Designing a minibinder for the Shigella flexneri needle protein

A largely helical surface that mixes greasy side chains with polar ones poses a chemical problem: a binder must cover the first kind without stranding the second away from water. Here that surface belongs to the type 3 secretion system needle filament protein of Shigella flexneri, and the binder has 82 residues.

Target sequence: MSVTVPNDDWTLSSLSETFDDGTQTLQGELTLALDKLAKNPSNPQLLAEYQSKLSEYTLYRNAQSNTVKVIKDVDAAIIQNFR

Starting binder: DSPAEQIRAFNIIINASEALADIVQQLVEALGPDSPSVRSIARSAYIVLESILRRVEANPLASKKMIRRMRRIVRRGRRLAQ

Predicted complex (target, then binder):
């Protein structure tokens, strides 16, 4: 019996903010890995760790970008055609 | 307003919902199911999918086939969020 009217701010805000939080977390992890490497630049294990964190961050950012497009497609379809 | 426009809108919504579930699955595979950032995204995505399902179910022009497809996507999103 609860009638909830979805709005674009709720949908975009919630998922977008969750992605933003994760991006900051992964960016912090990447920065730490880079700092460790900078202090011991010849250490191949630190280089591999940095490259792994860079890959994780990049994949997460790509997912974030794709999700923004998905949400925009849904919002447009709902606004224009779900009356 | 036309039936063709409504069918197109349902297809866009279904395809976007599937894409969202695919994105979450790819994150789980790439970063691991126990990653806190992945868990947060999976939960948030499931909430979005449920919201979309409620809108589809409330629309009188939604076919039973469209509703079944959307319910399947939501179940997938729920499993990813567990």

Every structure and binding effect described here is computed, not measured. Each candidate makes substitutions in the running best, initially the starting binder, and is judged against it.

Problem: Binder A9 rests against target N81, and binder R55 against target I78. What does A9H/R55Y do?

Solution: The pair is predicted to be harmful and is dropped. H9 hydrogen-bonds to target Q80 and N81, and Y55 also bonds to N81, but binder F10 and I12 lose packing. The new bonds may not repay that loss.

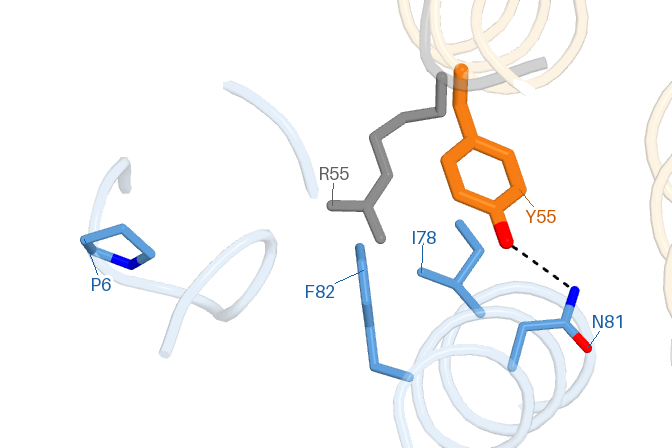
R55Y beside target P6, I78, N81 and F82, with the old side chain gray, the new one orange and target residues blue. In every panel, a dashed line is a polar contact in that particular model; some don't hold up in repeat predictions, and the text doesn't count them.

Problem: Binder I23 covers target A63, N66 and T67, while binder S51 grazes target P6 and binder R55 meets target I78. How does I23V/S51N/R55I fare?

Solution: Predicted to be very harmful, it is discarded. N51 and I55 find new partners, but V23 reaches only target A63, and binder I12 loses packing. Shortening residue 23 is a plausible cause, though not an isolated one.

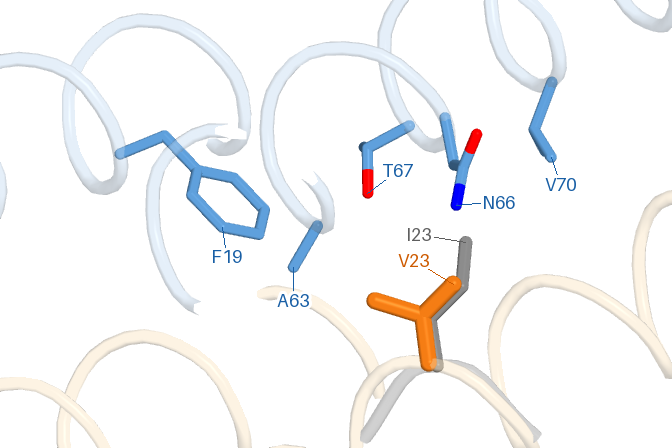
I23V with target F19, A63, N66, T67 and V70.

Problem: Binder L31 touches target L26 and E56, and binder S44 touches target L15. What follows from L31M/S44K?

Solution: This candidate is predicted to be helpful and becomes the running best. M31, in the first helix, adds target Y60. K44, in the second, lies along target S14, L15 and T18 and hydrogen-bonds to S14. Longer reach may help at either position.

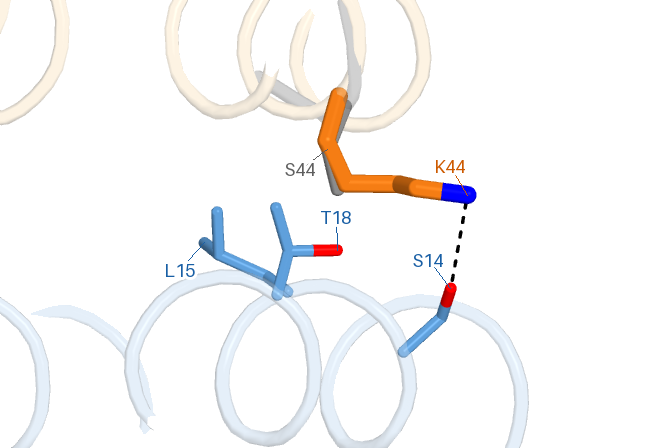
S44K with target S14, L15 and T18.

Problem: Binder K44 spans target S14, L15 and T18, bonding to S14. What about K44H?

Solution: The swap is predicted to be harmful, so lysine stays. H44 hydrogen-bonds to target S14, T18 and the T11 backbone, but stops packing against T18. A flexible chain may fit here better than a ring, despite forming fewer bonds.

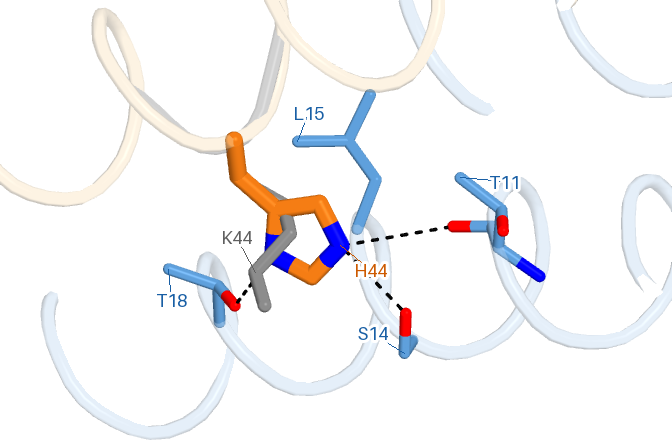
K44H with target T11, S14, L15 and T18.

Problem: Binder I12 lies against target D73 and A77, and binder K44 still bonds to target S14. How does I12Y/K44L compare?

Solution: It is predicted to be very harmful and is set aside. Y12 gains a hydrogen bond to target D73, while L44 keeps lysine's packing without its bond. Binder L20 and L27 also lose target L15 and F19, respectively. Either substitution could be responsible.

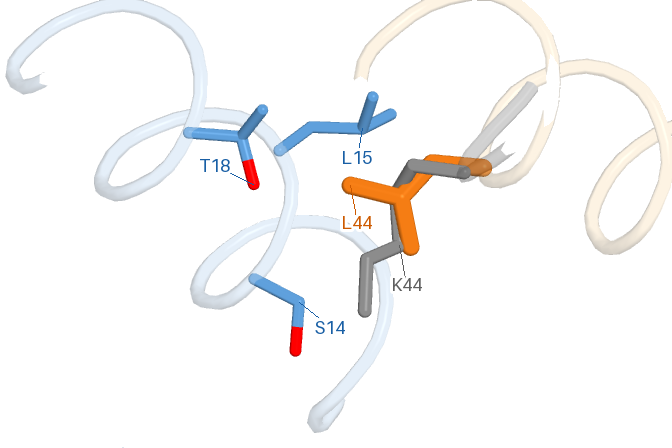
K44L with target S14, L15 and T18.

Problem: Binder I23 meets target A63 and N66, binder S37 meets target Y60, and binder I41 meets target L15, T18 and F19. What does I23S/S37I/I41Y do?

Solution: The trio, predicted to be very harmful, is rejected. I37 adds target L26 and Y41 bonds to target T67, but S23 hardly reaches its neighbors, and binder F10 and I13 lose target F82. Lost bulk at 23 or added bulk nearby may unsettle the fit.

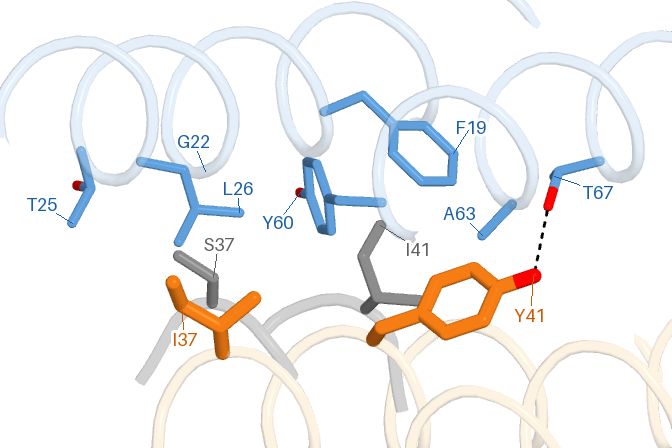
I41Y and S37I with target F19, G22, T25, L26, Y60, A63 and T67.

Problem: Binder I23 contacts target A63 and N66, binder M31 contacts target L26, E56 and Y60, and binder V48 contacts target T11 and L15. What happens with I23A/M31L/V48I?

Solution: The running best stands, as this set is predicted to be very harmful. No reliable bound arrangement emerges, so contacts cannot explain the result.

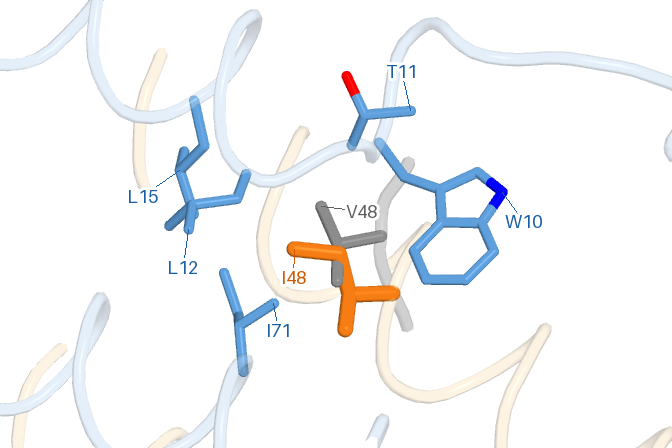
V48I with target W10, T11, L12, L15 and I71.

Problem: Binder F10 leans on target F82. What is the effect of F10L?

Solution: Leucine is predicted to be helpful and is carried forward. It still touches target F82, while binder I13 gains target V74 and binder I12 loses target A77. The smaller side chain perhaps lets the first helix settle more comfortably.

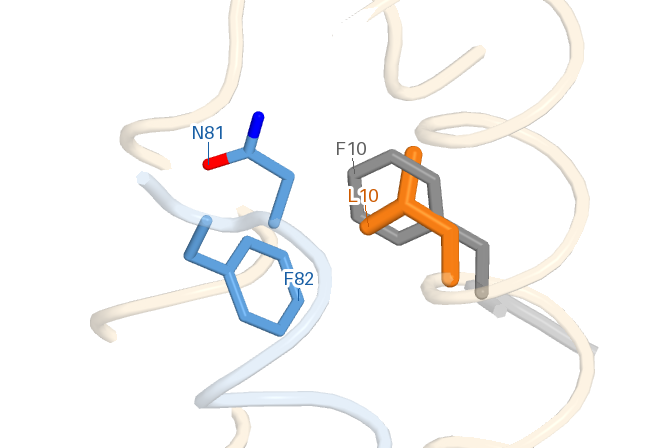
F10L with target N81 and F82.

Problem: Binder D1 skims target Q80 and N81, binder S37 has packing and a backbone hydrogen bond with target Y60, and binder S51 bonds to target D8. How does D1S/S37V/S51N fare?

Solution: Together they are predicted to be helpful, and all are kept. S1 remains marginal, N51 bonds to target T11, and V37 nestles among target G22, T25, L26 and Y60. Valine's broader packing is a likely contributor, though it is never tested alone.

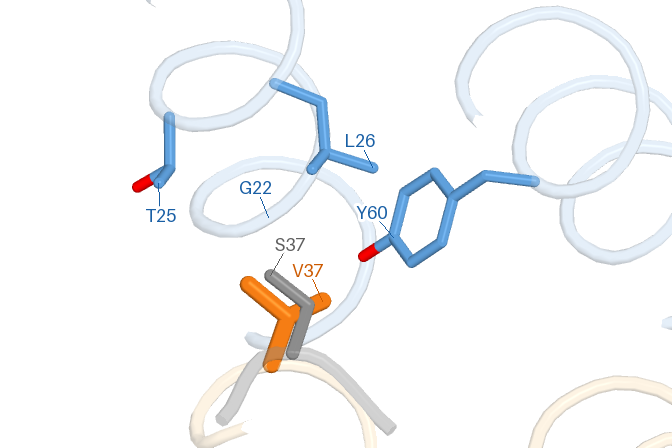
S37V with target G22, T25, L26 and Y60.

Problem: Binder I41 now sits against target T18 and F19. What does I41V change?

Solution: It is predicted to be harmless but brings no gain, so isoleucine stays. V41 keeps target F19 and trades T18 for Y60, apparently an even exchange.

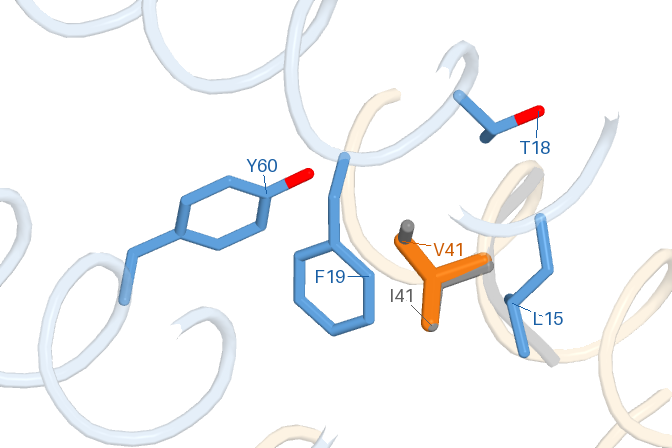
I41V with target L15, T18, F19 and Y60.

Problem: Binder I41 touches target T18 and F19, binder I47 touches target T11, and binder I52 just brushes target V74. What about I41V/I47P/I52L?

Solution: Predicted to be slightly helpful, this becomes the running best. V41 repeats its trade, P47 largely withdraws from target T11, and L52 settles onto target V74. That closer packing may explain the gain, but proline, which usually strains helices, has an unresolved role.

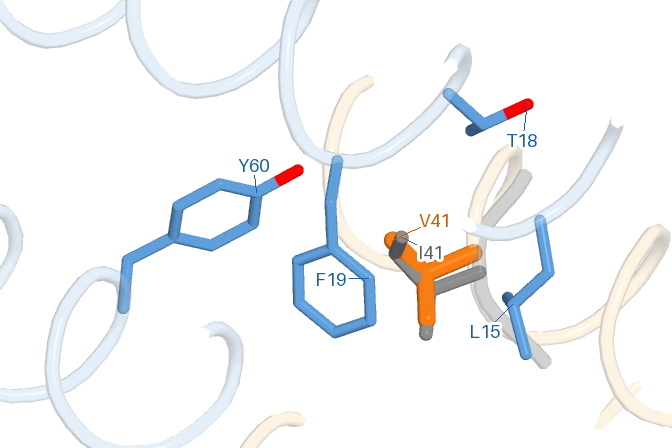
I41V with target L15, T18, F19 and Y60.

Problem: Binder N51 now only grazes target N7, D8 and T11. What does N51Y do?

Solution: Tyrosine is predicted to be harmless, without benefit, and is not adopted. It packs against target P6 and D8, while binder R55 loses its salt bridge to that aspartate. The effects may cancel.

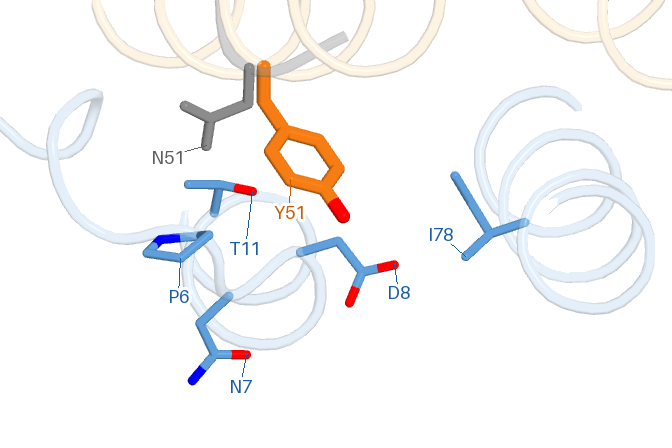
N51Y with target P6, N7, D8, T11 and I78.

Problem: Binder P33 and R54 make no lasting target contact, while binder R55 touches target I78 and pairs with target D8. How does P33A/R54D/R55K compare?

Solution: The set is predicted to be neutral, leaving the running best unchanged. A33 and D54 stay off the interface, and K55 adds target F82 while preserving the salt bridge, which probably explains the similar result.

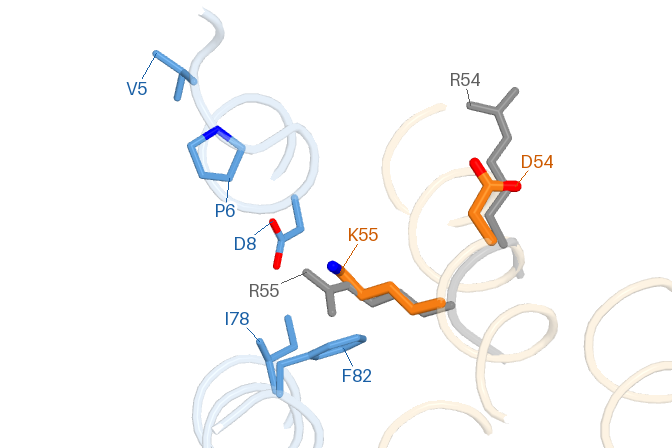
R55K and R54D with target V5, P6, D8, I78 and F82.

Problem: Binder I23 covers target A63, N66 and T67, binder V48 covers target T11, L12 and L15, and binder R55 meets target D8 and I78. What follows from I23S/V48I/R55K?

Solution: This combination is predicted to be harmful and is dropped. I48 and K55 retain their predecessors' partners, whereas S23 scarcely reaches the target, making it the likeliest cause.

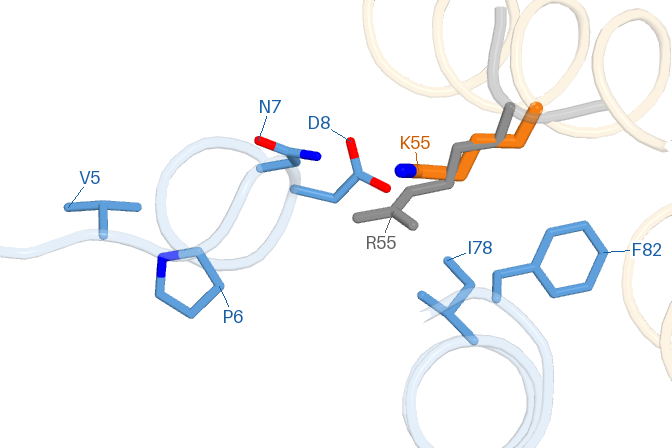
R55K with target V5, P6, N7, D8, I78 and F82.

The overall best carries D1S/F10L/L31M/S37V/I41V/S44K/I47P/S51N/I52L. It is predicted to be far better than the start, and its interface is modelled with confidence.

Final binder: SSPAEQIRALNIIINASEALADIVQQLVEAMGPDSPVVRSVARKAYPVLENLLRRVEANPLASKKMIRRMRRIVRRGRRLAQ

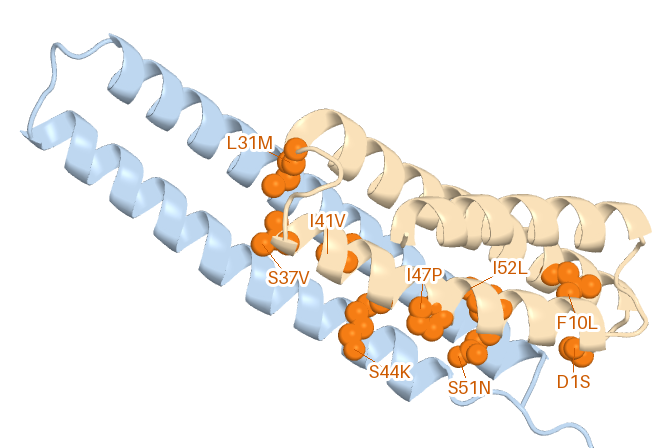
The final complex, with the target pale blue, the binder pale orange and side chains that differ from the start as orange spheres.

The predictions favor a mostly nonpolar face across two binder helices. On the first, I12 and I13 cover target A77, I23 spans target A63, N66 and T67, and binder L20, L27 and M31 meet target L15, F19 and L26, respectively. Leucine is preferred to phenylalanine at binder position 10. On the second helix, aliphatic side chains at 37, 41, 48 and 52 continue the face, joined by lysine at 44 for target S14 and a positive charge at 55 for target D8.

The predictions argue against shrinking binder I23, since every candidate doing so fares worse, although always alongside other substitutions. They also discourage trading established packing for extra hydrogen bonds, as with histidine at binder position 44.